# Designing a minibinder for a Sphingomonas LprI family protein

The target is a lysozyme inhibitor LprI family protein from Sphingomonas.

Target sequence, possibly a single domain: MIWLALFLAQADGVERTKEDEAFCSSDKSGQPYRFCMADREHARAERQLVVAFARARRAAVEQKRRIDAFRRSTGDVTLLGNPMLVLETSQRVWERSFRADCHLLGLASATGNAGTEGVTASLKCEVDRIQQRVQFLEQAF

Starting binder sequence: PTDEEVARLSPSEAKQVIVQNAVLFALRDGLEDRLPEAISLVEALSGESAREILRRIEDITSFDELFAALREALAEDRRRAAA

Folding the sequences together gives this model.
Amino acid sequence: MIWLALFLAQADGVERTKEDEAFCSSDKSGQPYRFCMADREHARAERQLVVAFARARRAAVEQKRRIDAFRRSTGDVTLLGNPMLVLETSQRVWERSFRADCHLLGLASATGNAGTEGVTASLKCEVDRIQQRVQFLEQAF
Amino acid sequence: PTDEEVARLSPSEAKQVIVQNAVLFALRDGLEDRLPEAISLVEALSGESAREILRRIEDITSFDELFAALREALAEDRRRAAA
């Protein structure tokens, strides 16, 4: 099941890329095209993150049940975990970190070029970091 | 946690759980600079007030709510000491 889901996700990605290319200009060598593609990829990655985090929140609810059941069965009253709070905290800290990192990368990329190329670099940086986070969220629970 | 589970925790163990929650809320809510104040409040609590906070910890949803609960609990401790 997991391999089929990964395969279907890859196939959907290829289809969405072709749709984005059709939406963006045909001049694939130009900065407007590169920005348009990065912007659409970024919007898609953000939507994927919303779905992944919602799933992780549901998993955190179930994890709370397991922690409570384990605490009761062992009698170890020190097992007082709050998976939802940990998940929310982890997400907030991660978001602050990658936004800052990708902003820094965008500034570095802009020093020899127009500012729109810096923005494109920042968007691509964020896409990569968001996709890594989606994978982490899907694997952590 | 249940009332029975909380009653079995030492004052030190109860305070440790509260501090762990304060750290997580502070990081989530971007209020890290207020964390030393919150820790000082926890350390000043009586053991029973720390347990009372812990009985309701799952109903607390933000750093500000936890901080308010800590201040209220300390005020209650002071009222009991004055009686």

The structures and outcomes described here are computed predictions, plausible but not verified by measurement.

## 1. Positions 9, 24 and 58

What follows from replacing L with Y at binder position 9, L with N at 24 and E with D at 58? In the starting design, our first reference, L9 touches target V77, L24 rests against target L85, V86 and T89, and E58 forms a salt bridge with target K64.

Predicted affinity falls sharply. The candidate has no reliable bound pose, and the replacements cannot be judged separately.

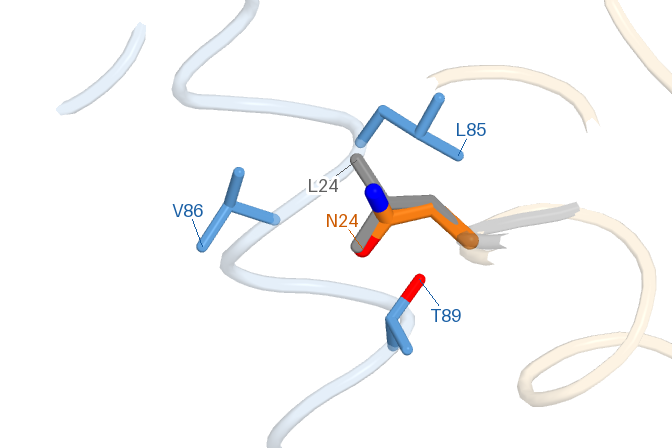
L to N at position 24, overlaid on the reference pose near target L85, V86 and T89, with the old side chain gray, the new one orange and target residues blue. The close-ups each come from a single predicted structure, whose polar contacts are dashed; the text goes by what most predictions agree on, which may be fewer bonds.

## 2. Position 30

What does G to N at position 30 do? This loop glycine only grazes target R96.

It is expected to reduce affinity greatly, and the model cannot place the binder with confidence. Asparagine may add bulk without a charge to complement the nearby arginine.

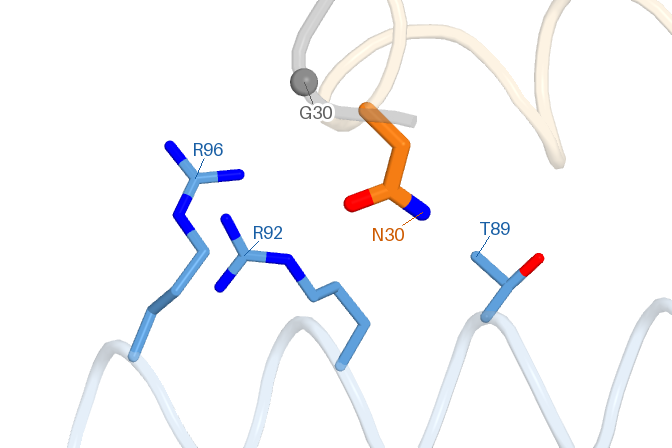
G to N at position 30, overlaid on the reference pose near target T89, R92 and R96.

## 3. Position 58

How does E to K at position 58 fare? The glutamate, in helix 4, pairs with target K64 but also lies near the negative target D68.

Predicted affinity falls. The lysine makes no lasting target contact, suggesting that the bridge to K64 is worth more than relief from repulsion by D68.

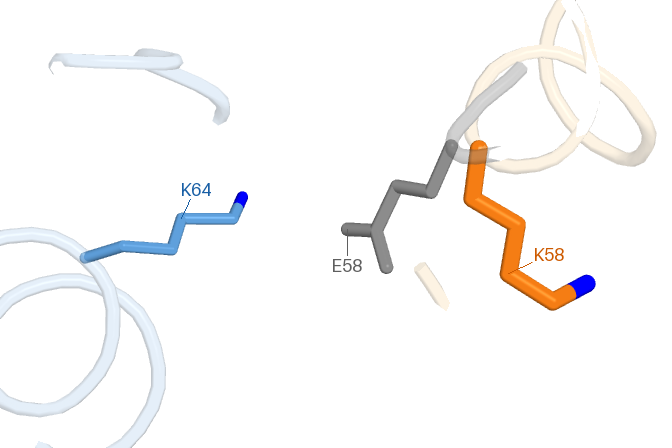
E to K at position 58, beside target K64.

## 4. Position 58

What about E to I at position 58, which puts a nonpolar side chain in place of the partner of target K64?

This is predicted to be very damaging, leaving no dependable pose. Losing the salt bridge probably contributes, though the contacts do not explain why isoleucine fares worse than lysine.

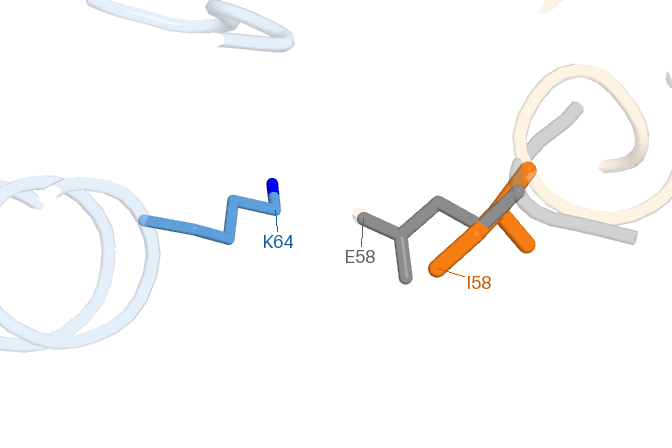
E to I at position 58, beside target K64.

## 5. Position 30

How does the design respond to G to D at position 30, where glycine just brushes target R96?

Predicted affinity rises, and this candidate becomes the reference. D30 forms salt bridges with target R92 and R96. Since the similarly sized asparagine fares poorly, the negative charge is the likely source of the gain.

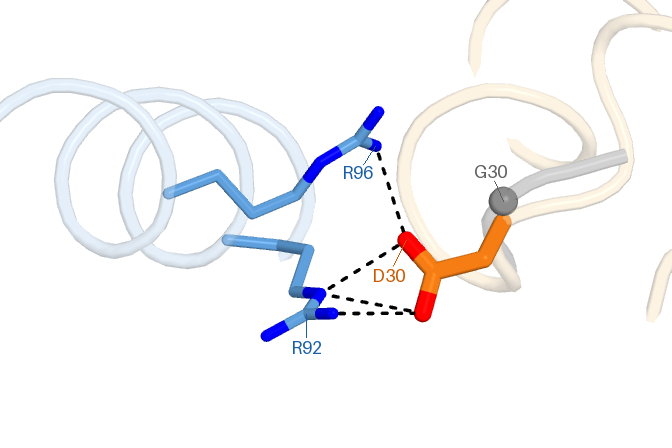
G to D at position 30, with target R92 and R96.

## 6. Position 13

Does E to N at position 13 matter? This glutamate in helix 2 has no persistent contact with the target.

The replacement is expected to enhance affinity and is carried forward. N13 only skims target T78, but binder R8 gains a hydrogen bond to the backbone of target G75, and binder L9 now reaches T78. The benefit may be indirect, through a closer fit along this target loop.

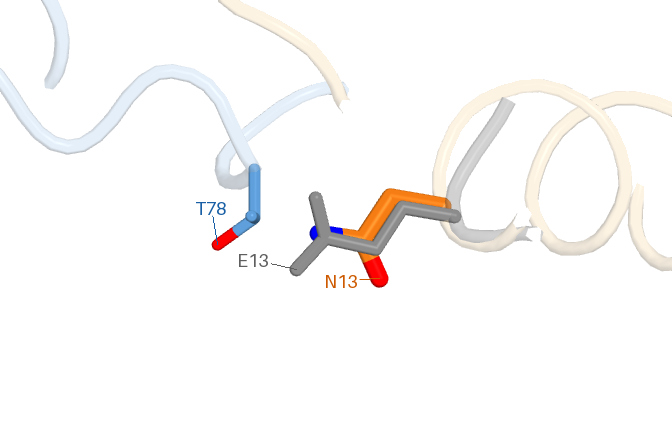
E to N at position 13, near target T78.

## 7. Position 30

What comes of D to W at position 30? The aspartate bridges target R92 and R96.

Predicted affinity drops steeply, and no convincing pose emerges. Tryptophan cannot form those salt bridges, and its large ring may crowd the site.

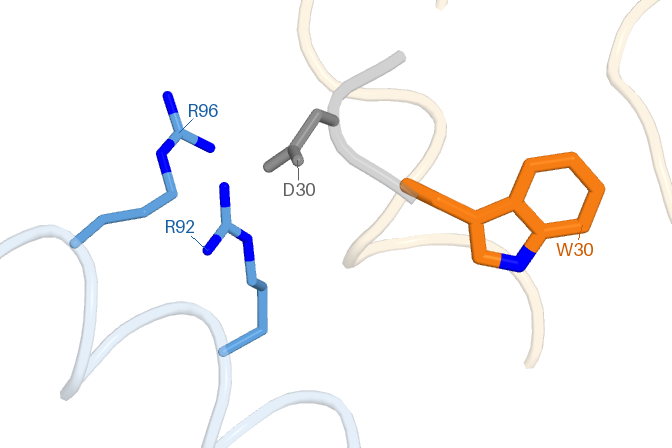
D to W at position 30, overlaid on the reference pose near target R92 and R96.

## 8. Positions 21, 27 and 70

What is the effect of N to Y at position 21, L to Y at 27 and L to A at 70? In helix 2, N21 lightly touches target L85 and L27 rests on target T89. L70, in helix 5, has no regular target contact.

The combination is predicted to be advantageous and becomes the reference. Y21 lies against target N82 and L85 and hydrogen-bonds to the backbone of target L80. Y27 contacts target V93 instead of T89, while A70 stays out of the interface. The longer reach of the tyrosines plausibly helps, but no replacement can be credited individually.

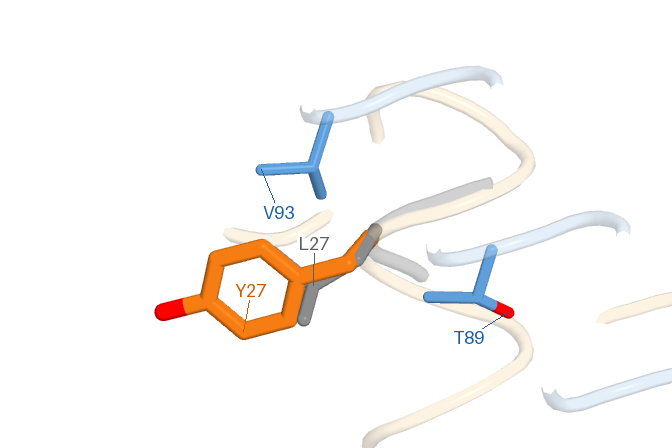
L to Y at position 27, with target T89 and V93.

## 9. Positions 1, 8 and 30

How do P to L at position 1, R to I at 8 and D to E at 30 act together? P1 touches target L80, R8 contacts target V77 and bonds to the G75 backbone, and D30 pairs with target R92 and R96.

They are expected to reduce affinity markedly. L1 still touches L80, I8 still touches V77, and E30 keeps the salt bridges while also leaning on R96. However, the bond to G75 disappears, as do binder L9's contact with T78 and binder Y21's bond to L80. A looser hold on the target loop may be responsible, though the replacement behind it is uncertain.

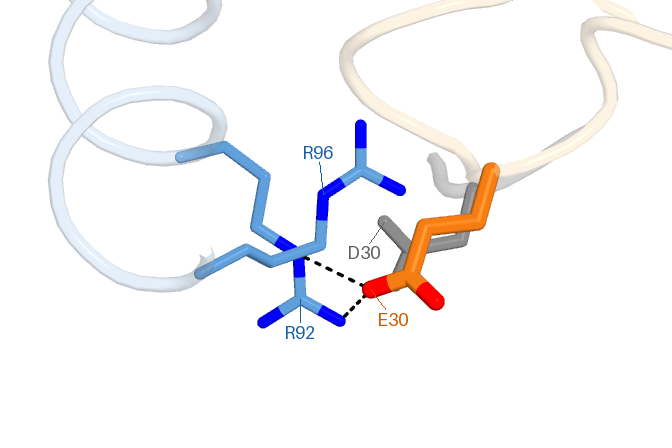
D to E at position 30, with target R92 and R96.

## 10. Position 24

What does L to N at position 24 do alone? The leucine sits against target L85, V86 and T89, with a backbone hydrogen bond to T89.

Predicted affinity falls. N24 keeps the L85 and T89 contacts and adds a hydrogen bond to T89, but no longer reaches V86, and binder Y21 loses its bond to target L80. The added polar bond apparently cannot make up for leucine's hydrophobic fit.

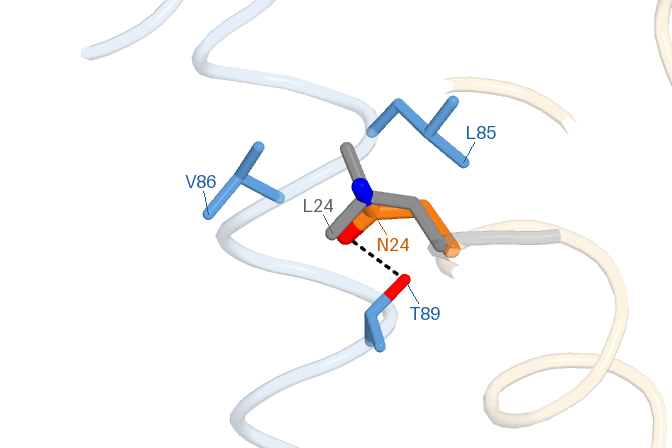
L to N at position 24, with target L85, V86 and T89.

## 11. Positions 5, 25 and 58

What happens with E to D at position 5, F to K at 25 and E to Q at 58? E5 bridges to target R71 and touches V77, F25 covers target L85, and E58 pairs with target K64.

The set is predicted to be severely damaging, with no trustworthy pose. It shortens one acid, neutralizes another and puts a charge beside a hydrophobic patch, any of which could contribute.

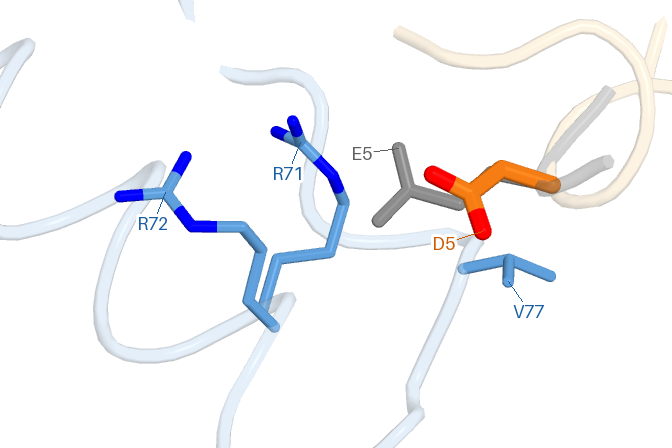
E to D at position 5, overlaid on the reference pose near target R71, R72 and V77.

## 12. Position 5

Where does E to I at position 5 lead? This helix 1 glutamate lies against target R71 and V77 and forms a salt bridge with R71.

Predicted affinity falls a long way, and the binder's placement becomes uncertain. Isoleucine could suit V77 but cannot pair with R71, so the charge probably matters.

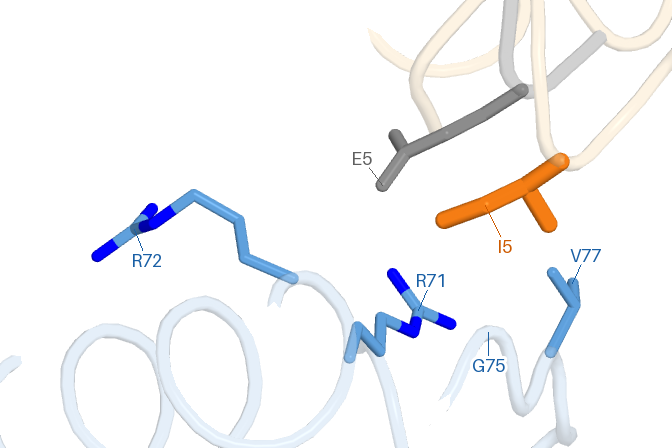
E to I at position 5, among target R71, R72, G75 and V77.

## 13. Positions 17, 21 and 32

What results from V to F at position 17, Y to F at 21 and E to D at 32? V17 touches target L80, Y21 bonds to the L80 backbone and contacts target N82 and L85, and E32 pairs with target R96.

Together they are expected to reduce affinity. F17 touches both T78 and L80, and D32 keeps its bridge, but F21 retains only L85. Binder R8 and L9 also slip off target V77 and T78, respectively. The missing tyrosine hydroxyl or the extra bulk at 17 could be the cause.

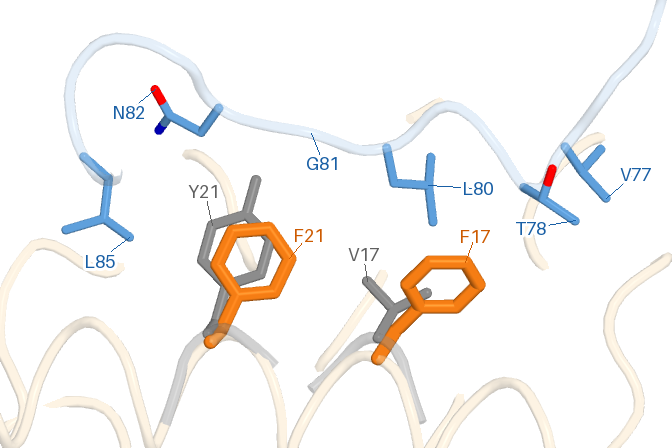
Y to F at position 21 and V to F at 17, near target V77, T78, L80, N82 and L85.

## 14. Position 9

How does L to E at position 9 play out? This loop leucine nestles against target V77 and T78.

The replacement is predicted to be damaging. E9 keeps V77 but loses T78 and sits near the negative target D76. Although binder N13 settles against T78, binder R8 leaves V77, and binder V17 and Y21 lose their contact and hydrogen bond, respectively, with target L80. Charge repulsion may be unsettling the fit along the loop.

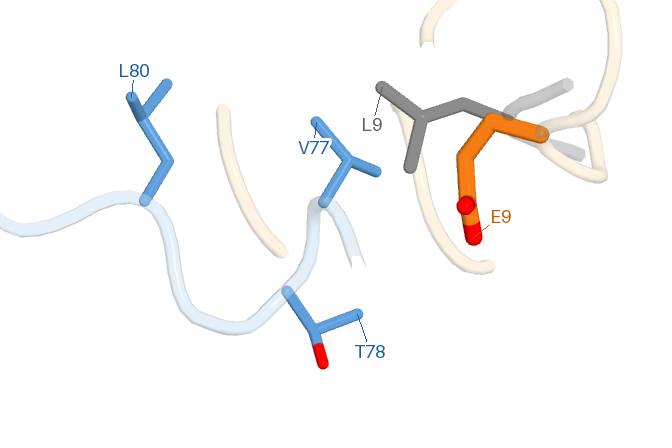
L to E at position 9, near target V77, T78 and L80.

## 15. Positions 5, 24 and 25

What do E to D at position 5, L to A at 24 and F to S at 25 bring? E5 engages target R71 and V77, L24 spans target L85, V86 and T89, and F25 rests on L85.

Predicted affinity declines sharply. D5 still bridges to R71 but misses V77. A24 keeps L85 and the backbone bond to T89 but otherwise loses V86 and T89, S25 scarcely reaches L85, and binder Y21 loses its bond to target L80. Reduced hydrophobic coverage is a likely reason, though the effects cannot be separated.

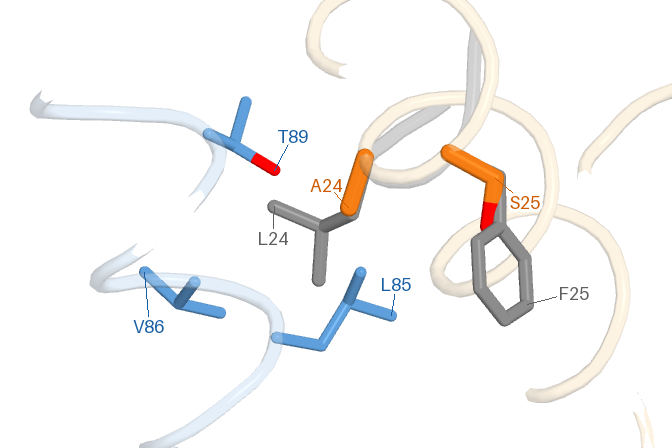
L to A at position 24 and F to S at 25, with target L85, V86 and T89.

## 16. Position 28

What is the consequence of R to Q at position 28? The arginine extends from helix 2 across target L85, E88 and T89, forming a salt bridge with E88.

It is expected to reduce affinity substantially. Q28 touches only T89, and binder Y21's bond to target L80 is lost. Glutamine seems to lack the reach and charge this site favors.

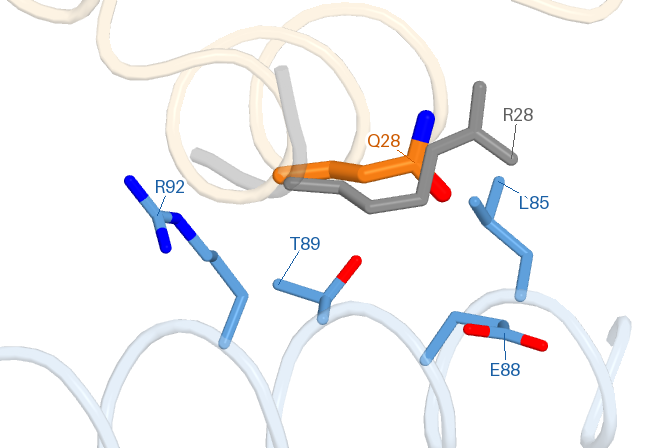
R to Q at position 28, with target L85, E88, T89 and R92.

## 17. Position 28

And R to Y at position 28, which puts an aromatic ring where arginine meets target L85, E88 and T89?

Predicted affinity plunges, and the model finds no secure pose. As with glutamine, the bridge to E88 is impossible, and size alone appears to be no substitute.

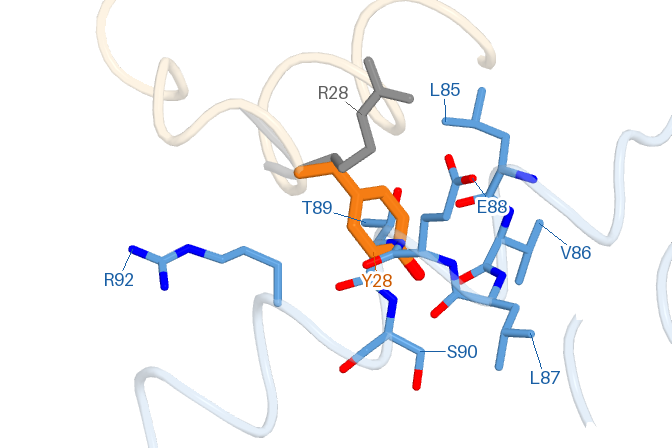
R to Y at position 28, overlaid on the reference pose near target L85, E88, T89 and R92.

## 18. Positions 8, 24 and 28

How do R to N at position 8, L to A at 24 and R to S at 28 fare? R8 contacts target G75 and V77, L24 covers target L85, V86 and T89, and R28 pairs with target E88.

The combination is predicted to be highly damaging and yields no reliable pose. Each side chain is shortened, probably weakening the hold on both the target's loop and its helix, but their shares are unknown.

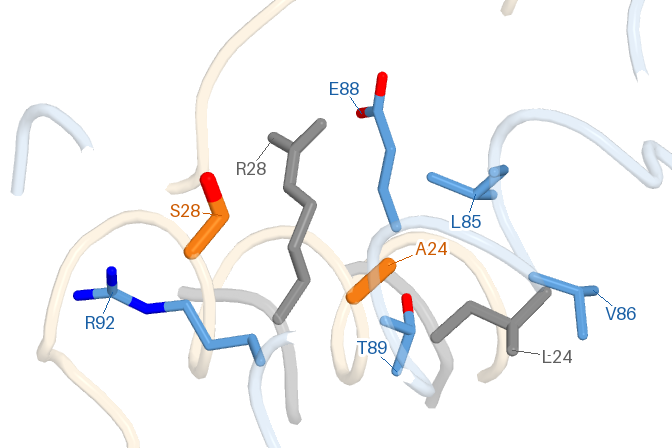
L to A at position 24 and R to S at 28, with target L85, V86, E88, T89 and R92.

## What this target wants from a binder

The best design is candidate 8, with a predicted affinity far above the starting design's and a confidently modelled interface. It carries E to N at position 13, N to Y at 21, L to Y at 27, G to D at 30 and L to A at 70.

Final binder sequence: PTDEEVARLSPSNAKQVIVQYAVLFAYRDDLEDRLPEAISLVEALSGESAREILRRIEDITSFDELFAAAREALAEDRRRAAA

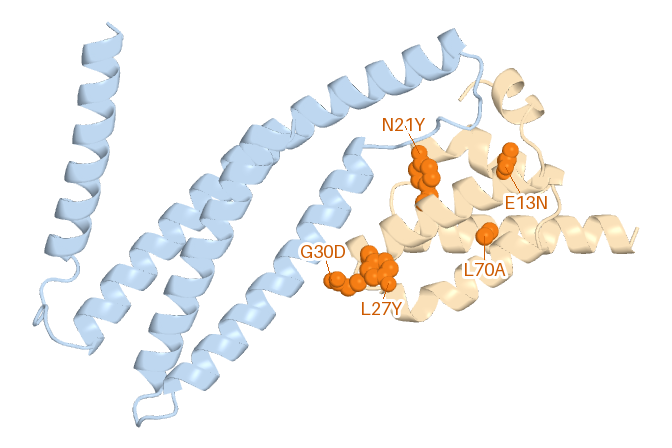
The final complex, with the target pale blue, the binder pale orange and side chains that differ from the start as orange spheres.

The predictions favor a hydrophobic center on helix 2, with binder L24 and F25 covering the target patch of L85, V86 and T89. Binder Y21 and Y27 extend it toward target L80 and V93, although their benefit is seen only together and with A70.

Around this center they favor complementary charges: binder E5 for target R71, R28 for E88, D30 for R92 and R96, and E58 for K64. Binder E32 also pairs with R96 but is not tested alone. Along the target loop from G75 to L80, the favored arrangement has binder L9 for nonpolar contact, R8 for a backbone hydrogen bond, P1 and V17 against L80, and neutral N13 rather than glutamate.

The predictions argue against removing the charge at binder position 5, 28, 30 or 58, placing an acid at 9 near target D76, or trading the leucine at 24 for a polar side chain.